# Tuning a nanobody against a bacterial thioredoxin domain

The target is a thioredoxin domain-containing protein from bacteria.

Target sequence: MRTPTALSLLLLGLSPLTWACKSEPPPAYVRLQGTAPTVADAPPSRALLIVFWASWCPPCRQETPQLVALAQAPPEDLQVVVFSHDETPQAVESFFKGPPPAPLHLRLDVDKRAGDAFGVDQLPVSVLLVDGRQVARFSGPREWDAGAMRRLLERLIREPPPSAPRPLD

Starting nanobody, numbered sequentially along its chain: EVQLVESGGGLVQAGESLRLSCAASGSDSEFAMAGWYRQPPGKQREGVAAIYFDDDTWYAESVKGRFAISKANAKNTVYLQMNSLRPEDTAVYYCKVFIGSRFYWGQGTQVTVSS

Backbone model:
Amino acid sequence: MRTPTALSLLLLGLSPLTWACKSEPPPAYVRLQGTAPTVADAPPSRALLIVFWASWCPPCRQETPQLVALAQAPPEDLQVVVFSHDETPQAVESFFKGPPPAPLHLRLDVDKRAGDAFGVDQLPVSVLLVDGRQVARFSGPREWDAGAMRRLLERLIREPPPSAPRPLD
Amino acid sequence: EVQLVESGGGLVQAGESLRLSCAASGSDSEFAMAGWYRQPPGKQREGVAAIYFDDDTWYAESVKGRFAISKANAKNTVYLQMNSLRPEDTAVYYCKVFIGSRFYWGQGTQVTVSS
């Protein structure tokens, strides 16, 4: 008989989050089915710009200088988080000639779990979360540091889009 | 529309070689990334090798020194030279490419290595 029937009552005992409600609900991508622990390590923020990217991707490379500029001086309450589809940290470090800039909060999406959860089949793709809701999706490169783009992000963060109007109203 | 045509699979004896090809049509853009994945019988799909726009390469540890990836930009084609084949290399091989802003997958080609 090789059936280990070890039941551990301790697995169920302690983790109702009845007293862990001191922060806003995590963004939807943080609660992906299975694990997404690298996203959970991002600093708390009311708004998150999640960027799917790779160092070898030409349109990703095109937007990177402006993405860095945005991340270094972001609108109020915005954090940038980059999920890289590179195979190794060394590929990312080669592109940046050193560690990636800290404000990008860059991590590898080696298993593509975050990309799959957001339906990513092209690069770059950026998703803006505000108060745990996806409020915008940007396919393709953007001029992130341009005044018009900064004003758009500020408006979406300050006044996230309302629910769609009811058809009979 | 981008279309991928894979070729070069088949049945071989252990220790022999095969060369896989994957040609892309329907785009003026070159590969930013092109690579090969494989799915062995009853297992998850796994990466085998990749080549990038700057000719940098990546290989899975299990194939280093036996497999070589290359590309011909003028033909928009990626190749996988598979030497010293082993029965554990038996799998369906898929090419995956990044062109423009999108990923594309081939339909797969069977490689069978008998002992």

All structures here are computer models, and each effect on binding is predicted from them rather than measured.

## 1. Y52W

The first design carries Y52W in the nanobody's CDR2 loop and ranks far worse than the start. The original tyrosine rests against the target's W56, but with tryptophan the nanobody cannot be placed reliably. The larger, rigid ring system may be hard to fit beside W56.

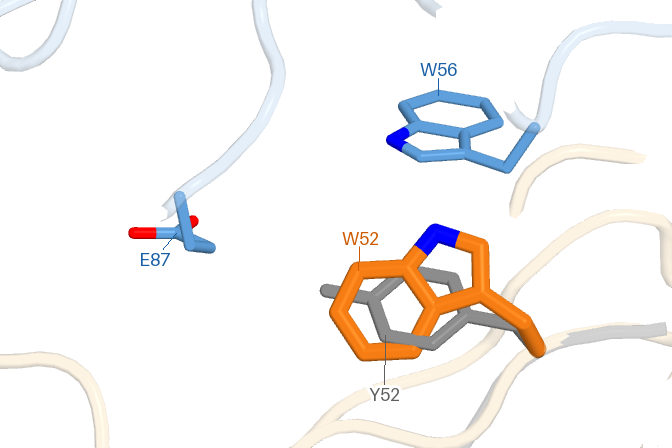
Y52W laid onto the earlier pose, with the old side chain in gray, the new one in orange and target residues W56 and E87 in blue. Dashes in these pictures mark polar contacts in a single prediction; only those that persist from model to model count as bonds in the text.

## 2. F103R

F103R, in CDR3, comes out far behind the starting design in the prediction. The phenylalanine lies against the target's W56 and L123, and its backbone hydrogen-bonds to that of target D121. Arginine leaves the complex uncertain, plausibly because a flexible, charged side chain is a poor substitute for a ring between hydrophobic neighbors.

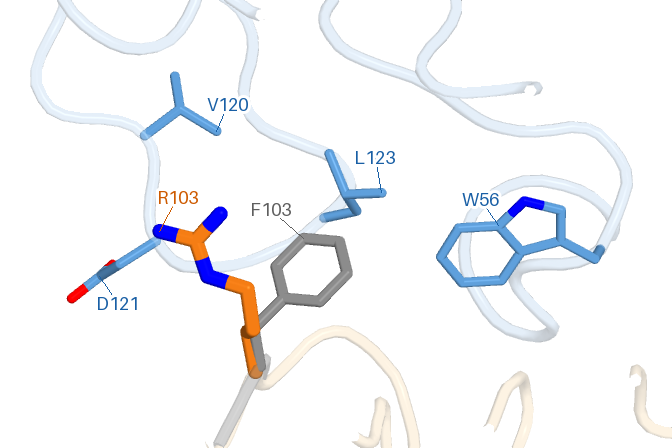
F103R laid onto the earlier pose beside target W56, V120, D121 and L123.

## 3. M33P

With M33P in CDR1, the design ranks far worse than the start. Methionine leans on the target's W56, whereas the proline variant has no dependable placement. Proline has less reach, restricts the backbone and lacks an amide hydrogen, so it could disturb both the contact and the local fold.

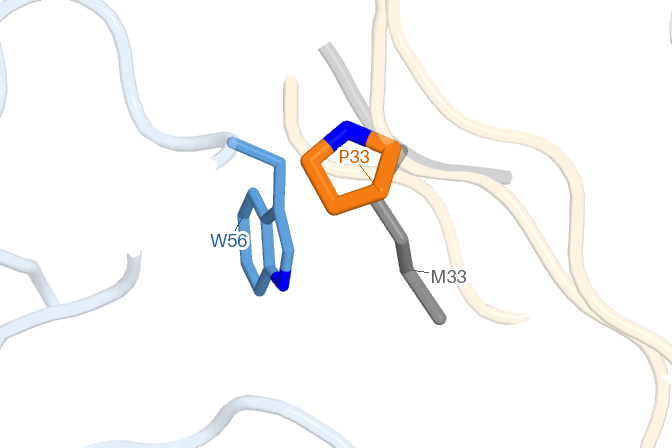
M33P overlaid on the earlier pose, next to target W56.

## 4. E30Y

The CDR1 mutation E30Y puts the design far behind the start in the prediction. The glutamate has no consistent contact with the target, and the tyrosine variant yields no trustworthy complex. The contacts do not explain this result.

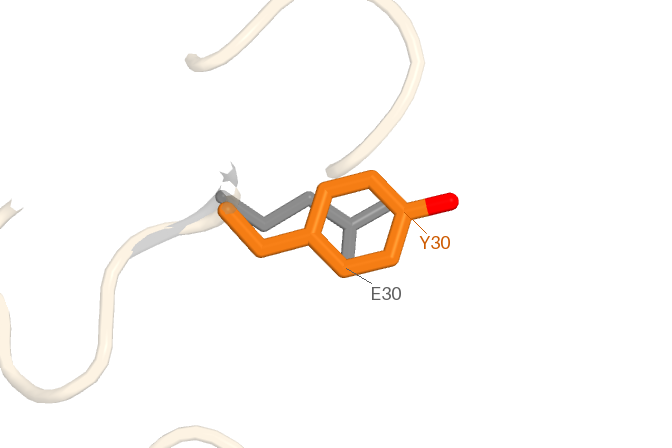
E30Y laid onto the earlier pose, with no target residue close enough to draw.

## 5. F98L

Next comes F98L in CDR3, which ranks much worse than the starting nanobody. The phenylalanine nestles against the target's W56, C57 and L123; with leucine, the nanobody's position is in doubt. Leucine is hydrophobic too, which suggests that the ring's size and flat shape matter here.

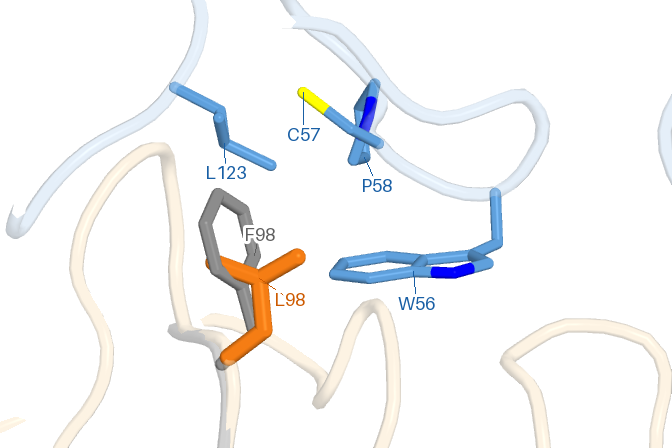
F98L on the earlier pose, among target W56, C57, P58 and L123.

## 6. M33Y and R102Y

Pairing M33Y in CDR1 with R102Y in CDR3 leaves the design far behind the start in the prediction. Beforehand, the methionine contacts target W56, while the arginine forms a salt bridge with target D121 and lies along Q122. Afterward, no reliable arrangement emerges. Added bulk at 33 or lost charge at 102 could be responsible, and this design cannot separate them.

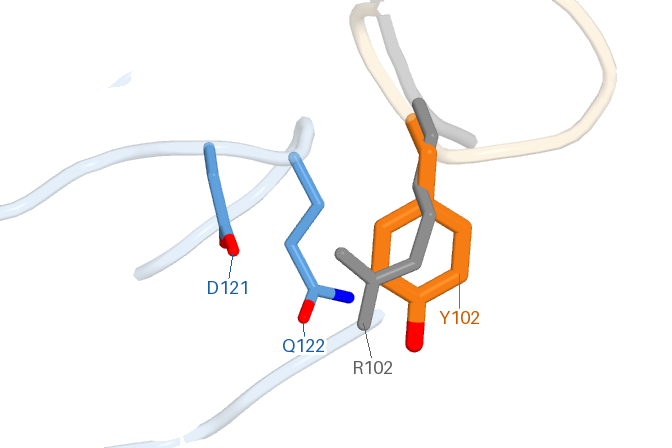
The R102Y mutation with target D121 and Q122.

## 7. S101E

S101E, in CDR3, ranks far worse than the start. The serine shares a backbone-to-backbone hydrogen bond with the target's L123, and the glutamate variant cannot be positioned with confidence. Glutamate has the same backbone groups, so perhaps its longer, charged side chain hinders the close approach that the bond requires.

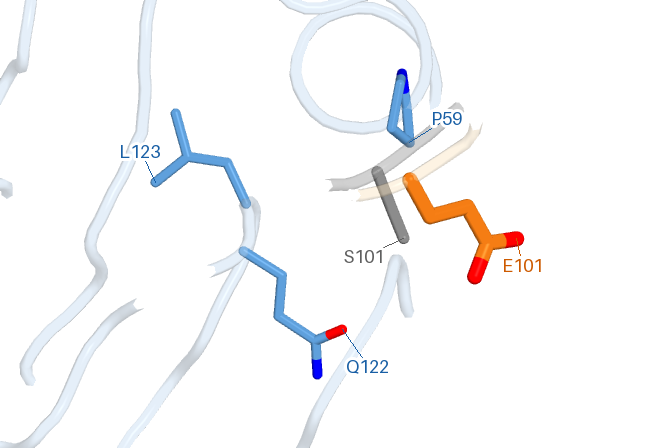
S101E laid onto the earlier pose near target P59, Q122 and L123.

## 8. R102N

The design with R102N comes out far behind the start in the prediction. Where arginine pairs with the target's D121 and touches Q122, asparagine gives no convincing complex. It is polar but short and neutral, so losing the salt bridge is a likely cause.

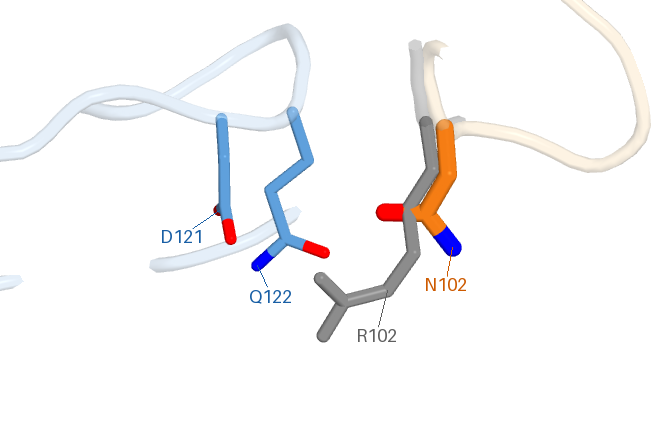
R102N overlaid on the earlier pose with target D121 and Q122.

## 9. R102Y

Tried alone, R102Y ranks far worse than the starting design. The nanobody adopts a different pose, in which the tyrosine only grazes target Q72 and the contacts with D121 and Q122 are gone. As with asparagine, the missing positive charge may be the problem. This mutation is enough to cause a large setback, so design 6 says little about M33Y.

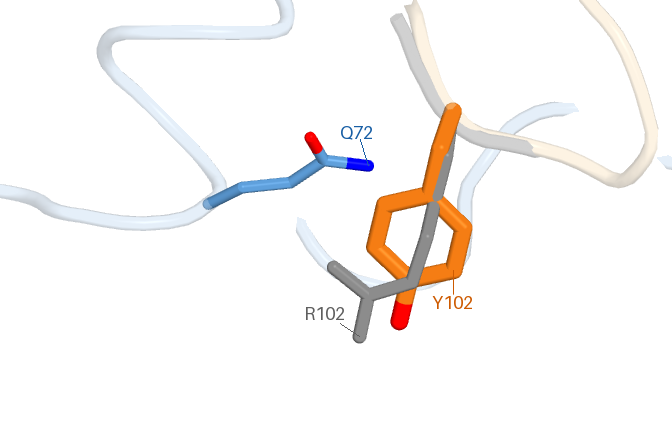
R102Y near target Q72, with the old binder laid onto the new pose.

## 10. Y52R and G100Q

Together, Y52R in CDR2 and G100Q in CDR3 rank better than the start. Arginine rests against the target's W56 as tyrosine did, and glutamine, like glycine before it, only brushes target P59. The new contact appears elsewhere, as a hydrogen bond from the nanobody's framework residue Q44 to target R113.

Arginine's flexible chain may fit beside W56 more easily than the tryptophan of design 1, but neither mutation can be credited alone. Both carry forward in the best design so far.

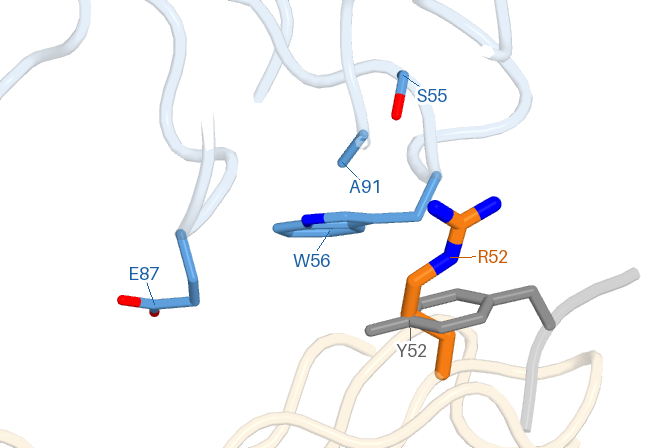
Y52R with target S55, W56, E87 and A91.

## 11. W58R and F103M

Adding W58R in CDR2 and F103M in CDR3 sends the prediction far behind that for design 10. There, the nanobody's W58 lies against target E87, while its F103 contacts target W56, D121 and L123 and keeps the backbone bond to D121. The double mutant has no dependable pose. Arginine might seem a natural partner for E87, but the pair removes two aromatic surfaces, and either loss could be costly.

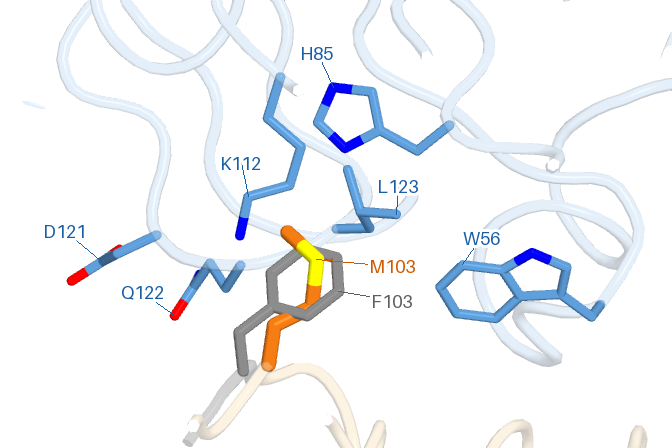
F103M among target W56, H85, K112, D121, Q122 and L123.

## 12. S101K

Compared with design 10, S101K ranks far worse. Serine makes its backbone hydrogen bond to target L123, whereas lysine leaves the nanobody's placement unresolved. Negative and positive replacements have now both fared badly, which points toward side-chain size or loop geometry more than the sign of the charge.

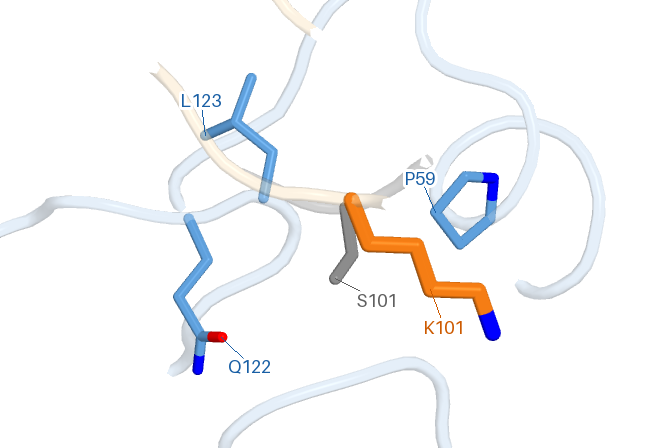
S101K laid onto the earlier pose beside target P59, Q122 and L123.

## 13. F53Y

F53Y, in CDR2, comes out ahead of design 10 in the prediction. Both rings sit against the target's W56. Tyrosine preserves that aromatic contact and adds a hydroxyl that might suit a partly exposed spot, although no new contact explains the gain. The mutation joins Y52R and G100Q in the best design so far.

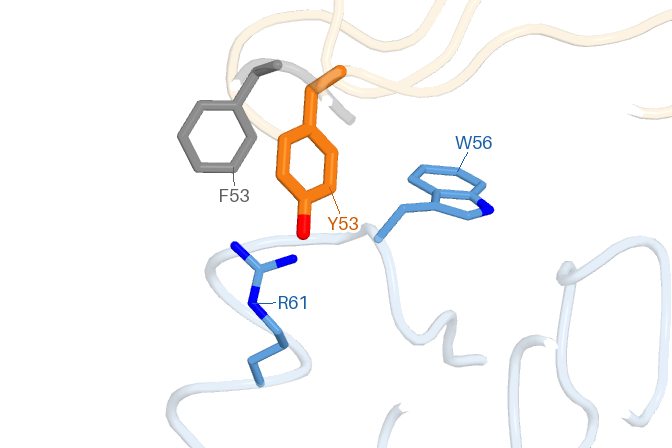
F53Y with target W56 and R61.

## 14. R52Y and Q100D

Combining the reversion R52Y with Q100D gives a design that ranks far worse than design 13. Nanobody position 52 touches target W56 either way, and neither glutamine nor aspartate at 100 holds a steady contact, yet the pose shifts. Both mutations make the nanobody more negative, which could matter near the target's acidic D86 and E87. The contacts themselves offer no explanation, and the two effects remain entangled.

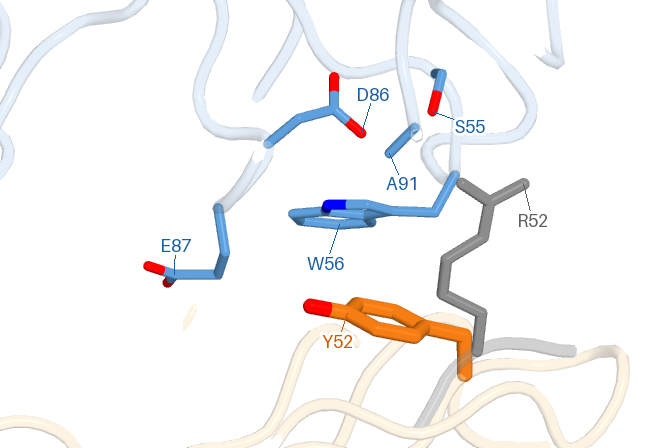
R52Y with target S55, W56, D86, E87 and A91.

## 15. F98P

The prediction places F98P far behind design 13. Phenylalanine spans the target's W56, C57 and L123, while the proline variant produces no credible complex. Like leucine, proline probably cannot cover that patch, and it may also distort the backbone at the base of CDR3.

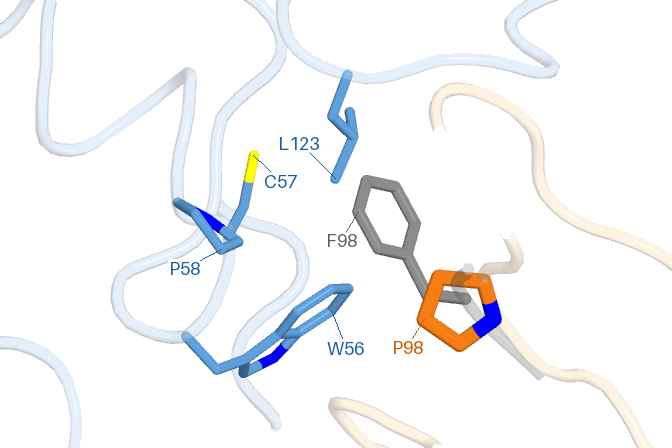
F98P overlaid on the earlier pose with target W56, C57, P58 and L123.

## 16. F103Y

With F103Y, the nanobody ranks better than design 13. Tyrosine retains the contacts with target W56, D121 and L123, along with the backbone bond to D121. It also reaches target H85 and K112, forming a hydrogen bond to H85. The site seems to suit a ring with a polar tip, which preserves hydrophobic packing in a way that arginine presumably cannot.

The nanobody's framework gains hydrogen bonds as well: Y37 to target K112, and backbone-mediated ones from R45 to target R113 and from G47 to target D111. Part of the benefit may therefore come from how the whole nanobody settles. F103Y is carried forward into the best design so far.

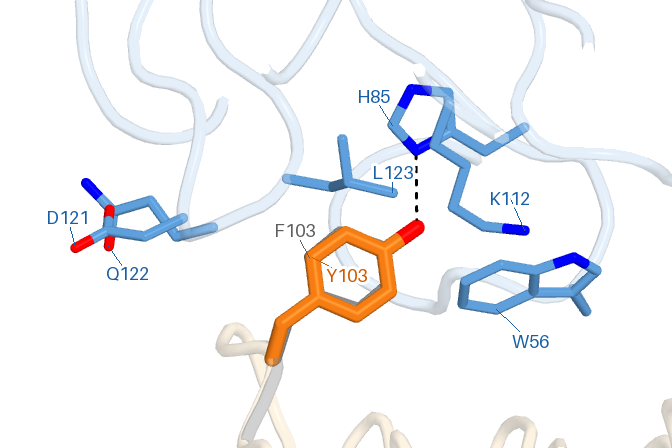
F103Y among target W56, H85, K112, D121, Q122 and L123, with the old binder laid onto the new pose.

## 17. F98D

F98D comes out far behind design 16 in the prediction. The phenylalanine still lies against target W56, C57 and L123, and with aspartate the arrangement becomes uncertain. A small, charged group is likely to be unfavorable on this nonpolar patch. Leucine, proline and aspartate differ widely, so their shared lack of an aromatic ring is the simplest explanation.

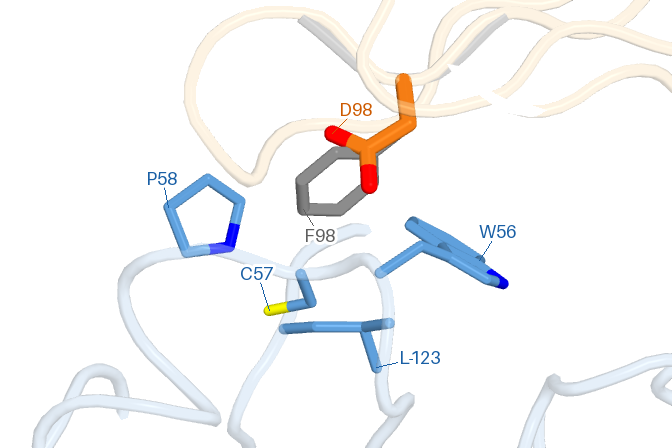
F98D on the earlier pose, beside target W56, C57, P58 and L123.

## 18. A32L

In CDR1, A32L ranks far worse than design 16. Alanine only skims the target's W56 and P58, whereas leucine presses against P58. The pose shifts, however, and the nanobody's F98 loses target C57 while its Y103 loses target K112. The larger side chain seems to gain its local contact by nudging CDR3 out of place.

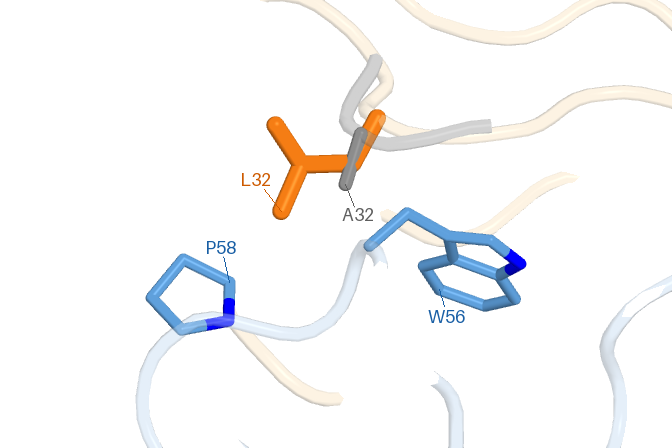
A32L with target W56 and P58.

## The final design

The best design overall is design 16, which carries Y52R, F53Y, G100Q and F103Y. It ranks far better than the start, and its interface is predicted with confidence.

Final sequence: EVQLVESGGGLVQAGESLRLSCAASGSDSEFAMAGWYRQPPGKQREGVAAIRYDDDTWYAESVKGRFAISKANAKNTVYLQMNSLRPEDTAVYYCKVFIQSRYYWGQGTQVTVSS

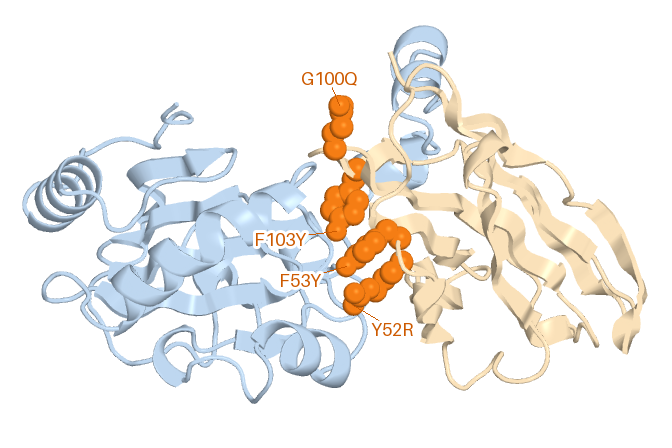
The whole final complex, with the target in pale blue, the binder in pale orange and the side chains that differ from the start as orange spheres.

## What this target wants from a binder

The predictions favor a binder that surrounds the target's W56, here with nanobody residues M33, R52, Y53, F98 and Y103. Phenylalanine is preferred at 98 over every replacement tried. At 53 and 103, tyrosine ranks better than phenylalanine, and at 103 it adds a hydrogen bond to target H85. R52 and Q100 are supported only as a pair.

Along the target's D121 to L123 stretch, the models favor backbone hydrogen bonds from nanobody positions 101 and 103, a small serine at 101, and arginine at 102 to pair with D121. The framework extends the modelled interface: Y37, Q44, R45 and G47 meet target D111 to R113, and R45 forms a salt bridge with target D116. The nanobody's A50 and W58 rest against target E87, though neither these nor the framework positions are tested individually.

The predictions argue against removing the ring at 98 or 103, neutralizing 102, or placing long, charged side chains at 101. They also disfavor proline at 33, leucine at 32, tryptophan at 52 and, for unclear reasons, tyrosine at 30. The single mutations they favor keep an existing aromatic contact and add a hydroxyl at its edge.